Designing a minibinder for a bacterial nucleotidyl transferase domain

A tryptophan offers its broad ring from a helix of the target, a bacterial polymerase nucleotidyl transferase domain-containing protein. The binder is a helical miniprotein of 67 residues. All structures and binding effects here are computed predictions, not measurements.

Target sequence: MADKLLPYLRALVEQFHPEQVILFGSYAYGEPDEHSDVDLLVVKPVQESRLKDKIAIRAAWWPILLSGSPLSFDLLLANPKEHARRSLAGSAYYKEITEKGLRLV

Starting binder: NKEELKKLKEKLILLIGDIISGAAYIKEAAKKASKKEMKKVLKKAKKRIKIMRKLFKKKLRKLKKLQ

Here is the predicted structure of the unmutated complex.
Amino acid sequence: MADKLLPYLRALVEQFHPEQVILFGSYAYGEPDEHSDVDLLVVKPVQESRLKDKIAIRAAWWPILLSGSPLSFDLLLANPKEHARRSLAGSAYYKEITEKGLRLV
Amino acid sequence: NKEELKKLKEKLILLIGDIISGAAYIKEAAKKASKKEMKKVLKKAKKRIKIMRKLFKKKLRKLKKLQ
Repeated sequence: MADKLLPYLRALVEQFHPEQVILFGSYAYGEPDEHSDVDLLVVKPVQESRLKDKIAIRAAWWPILLSGSPLSFDLLLANPKEHARRSLAGSAYYKEITEKGLRLV
Repeated sequence: NKEELKKLKEKLILLIGDIISGAAYIKEAAKKASKKEMKKVLKKAKKRIKIMRKLFKKKLRKLKKLQ
């Protein structure tokens, strides 16, 4: 798993310079299958909108998707101030991500 | 419900974004299609986009039923 994820993380870091990337969900603390998405929380300043920024990240991954064992991702974006606030006083969902998730960047 | 509808709309937009970016990648890569390895990559990309288009139509039909 880690070796398949590395090219995607490298591209993400090199092109978008996130402050943090946290793996959560089934790949971090569950039982993933072939239908499971890789859940990533990406902490970075939002450029235009979360949705447009997600599209840009996903677009950068096309060469990687086709060169090896493809992965499917579900992205959650937060700017650094929002992440700090929600880590301290956020929802149960957000606290699970920060408490059980694996910090990759 | 309202939250489920919002999530489905977001997934549809992301899927469209994936299809558009994939088509752009194929267009650029096709300029190099004379190489055997590049031809194999293009075949894989076209297959993925075909699957994504089918999935988009399925999700769009589901969205229309919820509205």

At the start, binder Tyr25, Arg48, Ile49 and Met52 gather around that tryptophan, Trp62. Binder Ile13 and Leu14 rest against target Leu51, while binder Glu10 and Asp18 form salt bridges with target Lys54 and Arg58, respectively.

1. Do D18K and G22P weaken or strengthen the binder's association with the target? They are predicted to weaken it greatly, and no reliable pose emerges. Lysine would put a positive charge where binder Asp18 pairs with target Arg58, and proline may distort the first helix near target Trp62. Either could be responsible.

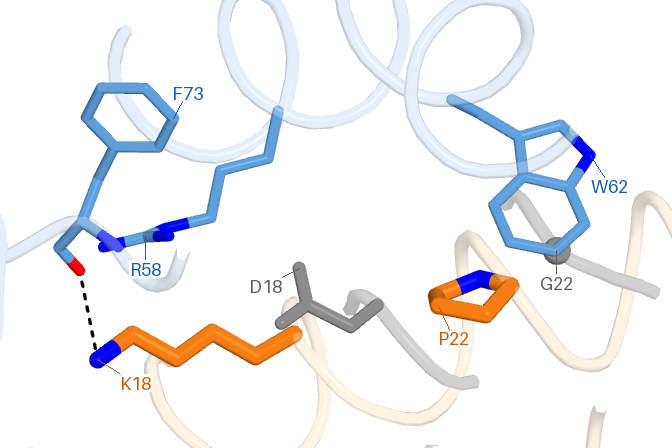
D18K and G22P, with old side chains in gray, new ones in orange, and target Arg58, Trp62 and Phe73 in blue. In every panel, a dashed line is a polar contact in that particular model; the text counts only contacts that most of the models share.

2. Would you expect R48Q and R53K to destabilise the complex? No, predicted stability stays about the same, and the edits are not kept. Binder Gln48 lies against target Trp62 as the arginine does, suggesting that this contact needs no charge. Binder position 53 makes no lasting contact either way.

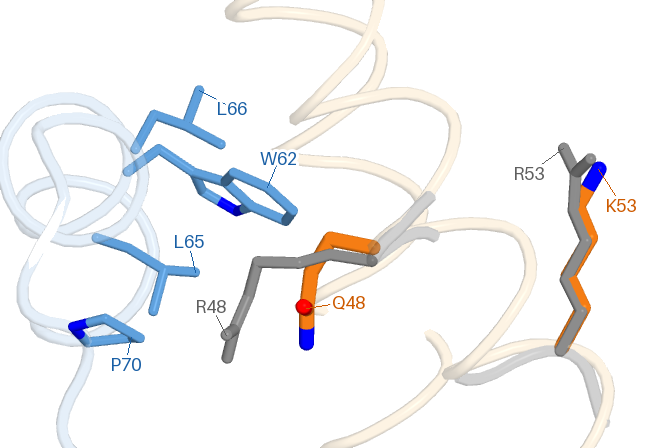
R48Q and R53K, shown with target Trp62, Leu65, Leu66 and Pro70.

3. Are L14Y and Y25F together positive, negative or null for affinity? Strongly negative, the prediction says, with no dependable pose. Tyrosine may be too bulky where binder Leu14 meets target Leu51 and Lys54, while phenylalanine removes the hydroxyl from a ring lying against target Trp62, Pro63 and Leu66.

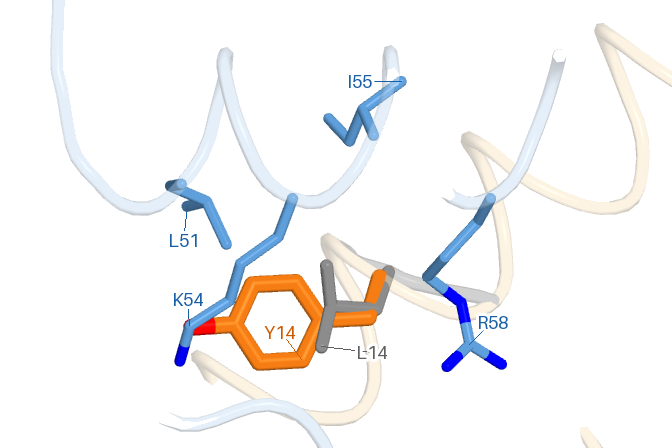
L14Y laid onto the earlier design's pose, beside target Leu51, Lys54, Ile55 and Arg58.

4. Following I13F and S21F, how does the binder compare with the best design so far? It is predicted to bind far worse and cannot be placed with confidence. Binder Ser21 sits against target Ala59 and hydrogen-bonds to Trp62, so a large ring may crowd that spot. The other ring may fit target Leu51 less well than binder Ile13 does.

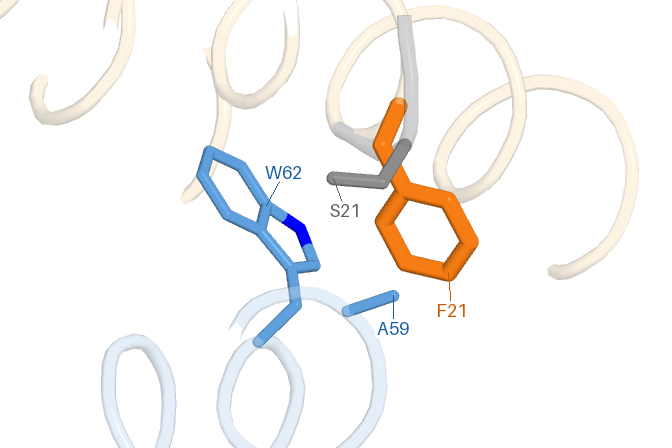
S21F beside target Ala59 and Trp62.

5. Do E10P, I13R and M52I bring about stronger binding? No, predicted binding weakens sharply. Binder Pro10 loses the salt bridge to target Lys54, only grazes Leu51, and may strain its own helix. Binder Arg13 and Ile52 still meet target Leu51 and Trp62, respectively, though that does not clear them of blame.

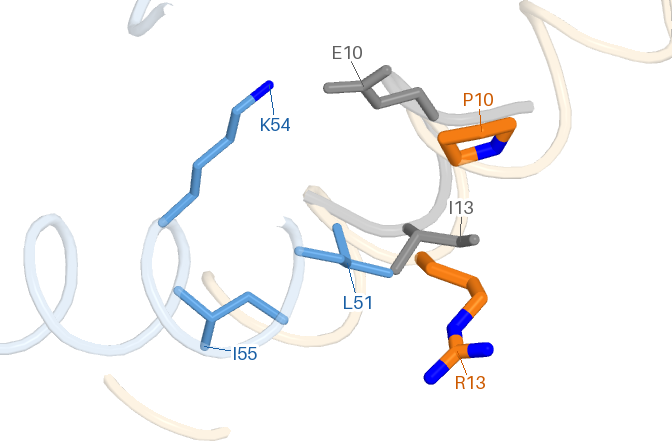
I13R and E10P near target Leu51, Lys54 and Ile55.

6. Compared with the best design so far, does the G17A, S21G and A45V version have improved binding? Yes, predicted binding improves, and all three edits are carried forward. Binder Ala17 settles against target Ile55, which glycine hardly reaches, and binder Val45 touches target Trp62 as well as Leu66. Together these small nonpolar additions may outweigh the hydrogen bond to Trp62 lost with binder Ser21.

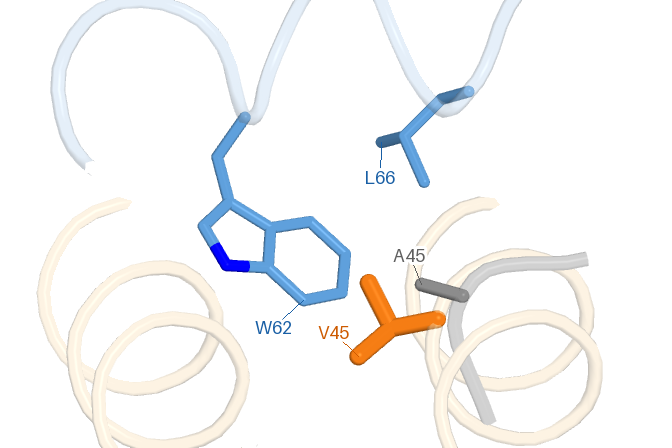
A45V beside target Trp62 and Leu66.

7. Do L14Q and I49R weaken or strengthen the association? They weaken it greatly in the prediction. Binder Gln14 gains hydrogen bonds to target Arg58 and the Leu75 backbone, but binder Ile13 and Ala17 lose their hold on target Leu51 and Ile55. Binder Arg49 still meets target Trp62, though a charge may be costly in that nonpolar cluster.

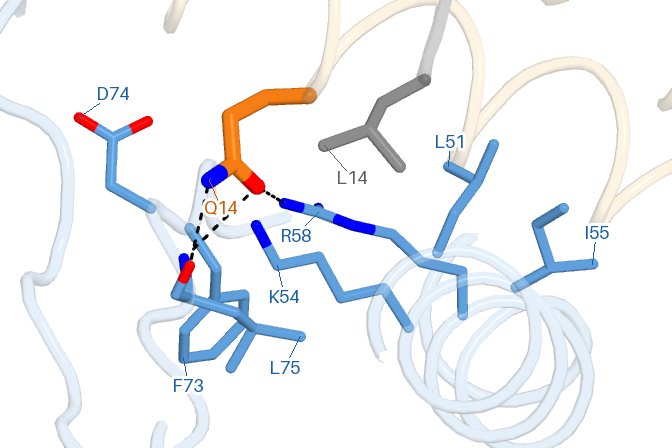
L14Q among target Leu51, Lys54, Arg58, Asp74 and Leu75.

8. Would you expect I13M, D18W and R48D to destabilise the complex? Yes, it is predicted to be much less stable, with no trustworthy pose. The bulky binder Trp18 cannot keep the salt bridge to target Arg58, and a short aspartate seems ill suited to cover target Trp62 and Pro70 as binder Arg48 does. The effect of methionine near target Leu51 is unknown.

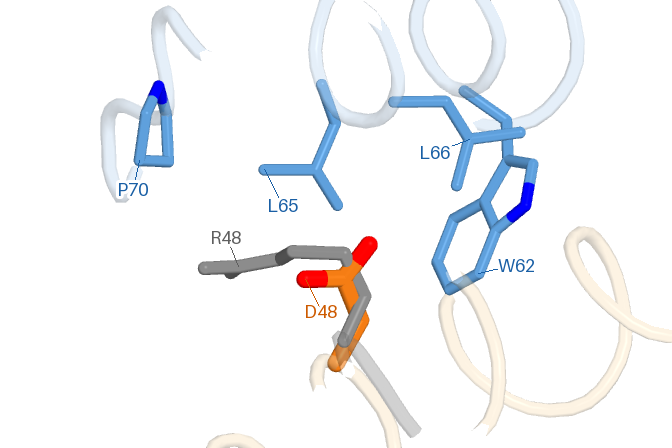
R48D near target Trp62, Leu65, Leu66 and Pro70.

9. Do L14N and D18A rate as positive, negative or null for affinity? Positive, by prediction, and both are kept. Binder position 14 leaves target Leu51 to hydrogen-bond with Arg58 and the backbone of Leu75, in a strand. Binder Ala18 trades the salt bridge for packing against target Arg58 and retains the backbone hydrogen bond to Trp62. Binder Lys7, Glu10 and Lys11 gain contacts with target Tyr93, Leu76 and Asp37, respectively, so the benefit may come from a shifted fit.

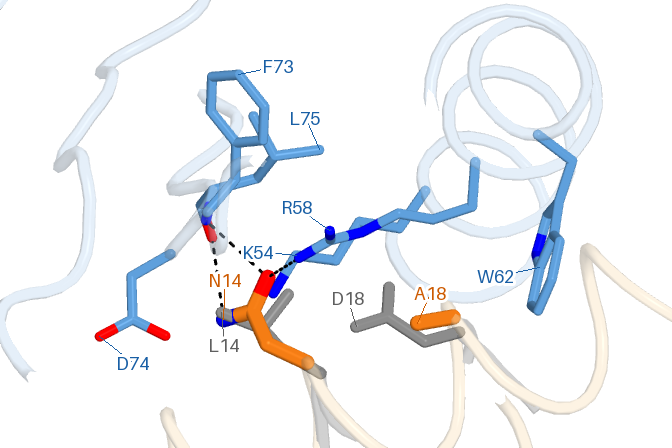
L14N and D18A, with the old binder laid onto the new pose, near target Arg58, Trp62, Asp74 and Leu75.

10. After E10R, A18S and Y25K, how does the binder compare with the best design so far? Its computed binding is far worse, and its pose is uncertain. Binder Arg10 would face a like charge in target Lys54, serine adds polarity beside target Arg58, and lysine removes the ring covering target Trp62, Pro63 and Leu66. Any of these could contribute.

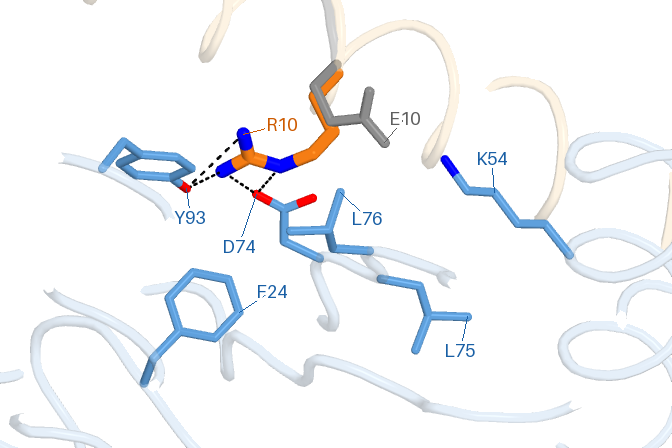
E10R near target Lys54, Asp74, Leu76 and Tyr93.

11. Do E3L and K11R produce stronger binding? No, predicted binding roughly matches the best design so far, which stays. Binder Arg11 preserves the lysine's salt bridges to target Asp37 and Asp74. Binder Leu3 gains contact with target Tyr93, while binder Lys6 comes near the like charge of target Arg86.

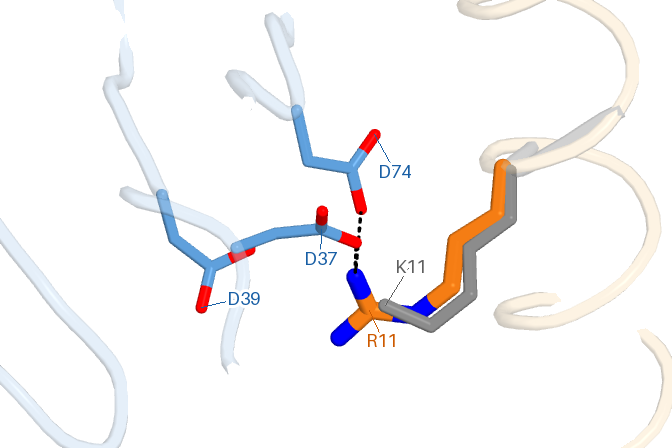
K11R with target Asp37, Asp39 and Asp74.

12. Does the R53K and K57R version improve on the best design so far? No, predicted binding is on a par, and the edits are dropped. Both preserve charge at binder positions that do not steadily touch the target.

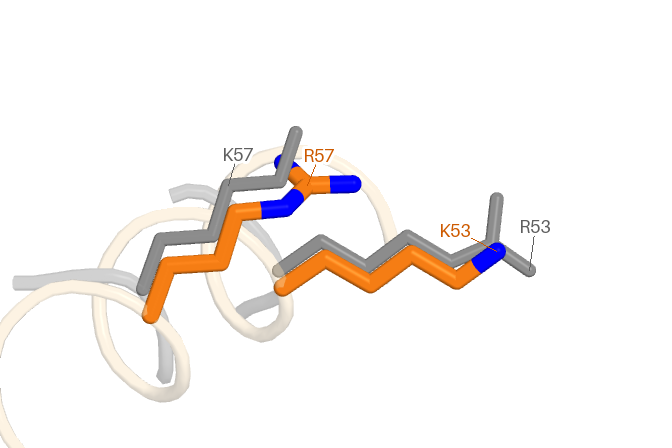
R53K and K57R, with no target residue close enough to draw.

13. Do N14L, A17G and A18D weaken or strengthen the association? They weaken it, as modelled. These reversions restore packing against target Leu51 and the salt bridge to Arg58. However, the hydrogen bonds of binder Asn14 disappear, as does the contact of binder Ala17 with target Lys54 and Ile55, apparently a poor exchange.

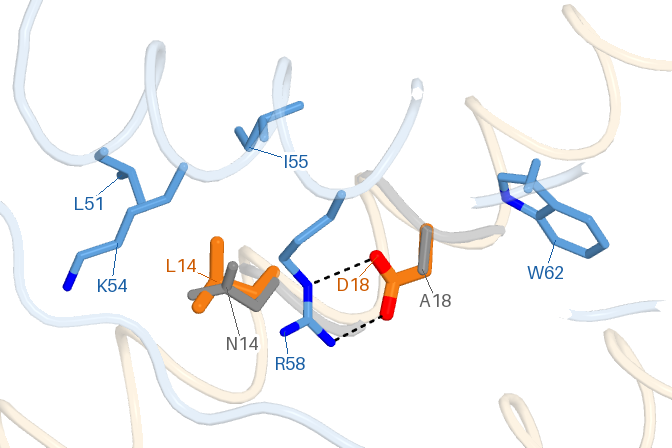
N14L and A18D, with the old binder laid onto the new pose, near target Leu51, Arg58 and Trp62.

14. Would you expect K7A and Y25V to destabilise the complex? Yes, a large loss of stability is predicted. Binder Ala7 no longer reaches target Tyr93. Binder Val25 touches target Ala59 and Trp62 but gives up Pro63 and Leu66. Both shorter side chains lose packing, and their effects cannot be separated.

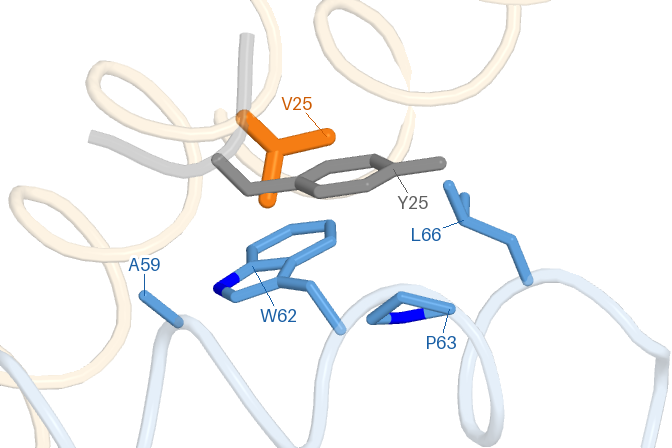
Y25V with target Ala59, Trp62, Pro63 and Leu66.

15. Are A17G and A18D positive, negative or null for affinity? Negative, the prediction indicates, even with binder Asn14 retained. Binder Asp18 regains the salt bridge to target Arg58, but binder Gly17 loses target Lys54 and Ile55, and binder Lys7 and Glu10 lose their contacts too. At least one of the alanines therefore seems to matter, perhaps by seating the helix closely.

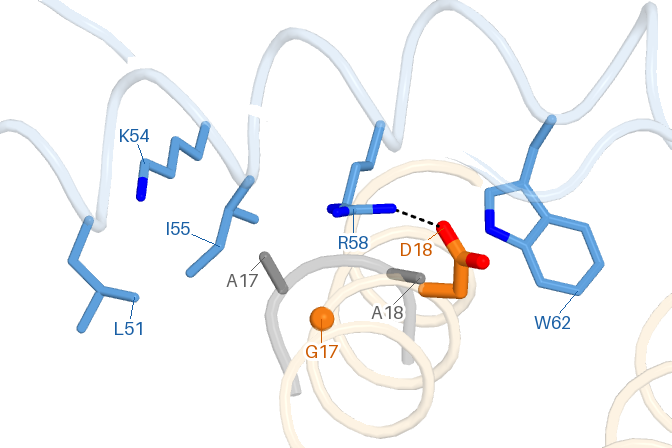
A18D and A17G near target Lys54, Ile55, Arg58 and Trp62.

16. Following I20V, A24D and K43R, how does the binder compare with the best design so far? It is predicted to bind comparably, and the edits are not adopted. Binder Val20 meets target Ile55 as isoleucine does, binder Asp24 only brushes target Ile55 and Ala59, and binder position 43 remains without a lasting contact.

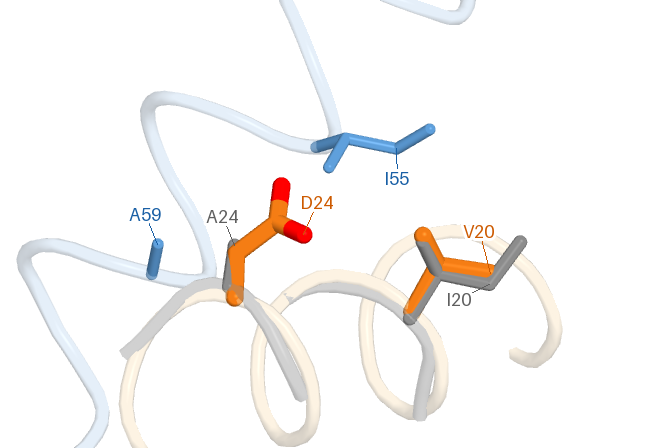
I20V and A24D beside target Ile55 and Ala59.

The best design overall comes from step 9 and carries L14N, G17A, D18A, S21G and A45V. It is predicted to bind far better than the start, with a confidently modelled interface.

Final binder: NKEELKKLKEKLINLIAAIIGGAAYIKEAAKKASKKEMKKVLKKVKKRIKIMRKLFKKKLRKLKKLQ

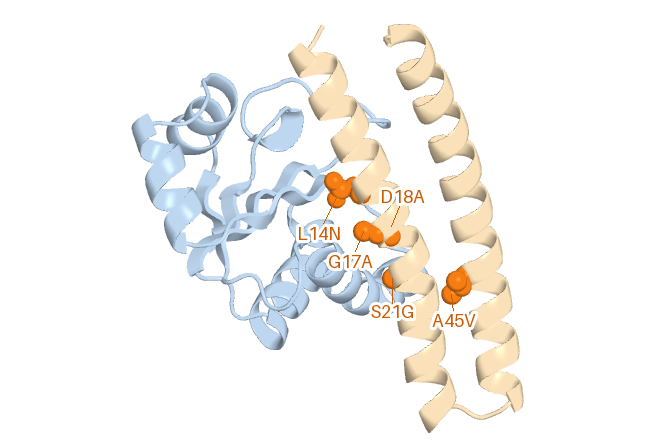
The whole final complex, with the target pale blue, the binder pale orange, and side chains that differ from the start as orange spheres.

What does this target want from a binder? The predictions favor nonpolar cover around target Trp62 and Leu66, supplied by the ring of binder Tyr25 with Val45, Ile49, Met52 and a long side chain at position 48. They favor small alanines at binder positions 17 and 18, against target Ile55 and Arg58, together with binder Asn14 hydrogen-bonding to target Arg58 and the Leu75 backbone. The favored design also pairs an acid at binder position 10 with target Lys54, a base at 11 with target Asp37 and Asp74, and a lysine at 7 with target Tyr93.

The warnings are less certain because the edits come in groups. The predictions lean against prolines in the first helix, large aromatics at binder positions 14, 18 and 21, a positive charge at 10 or 49, and loss of the ring at 25. An added salt bridge or hydrogen bond does not assure better predicted binding when nearby packing is lost.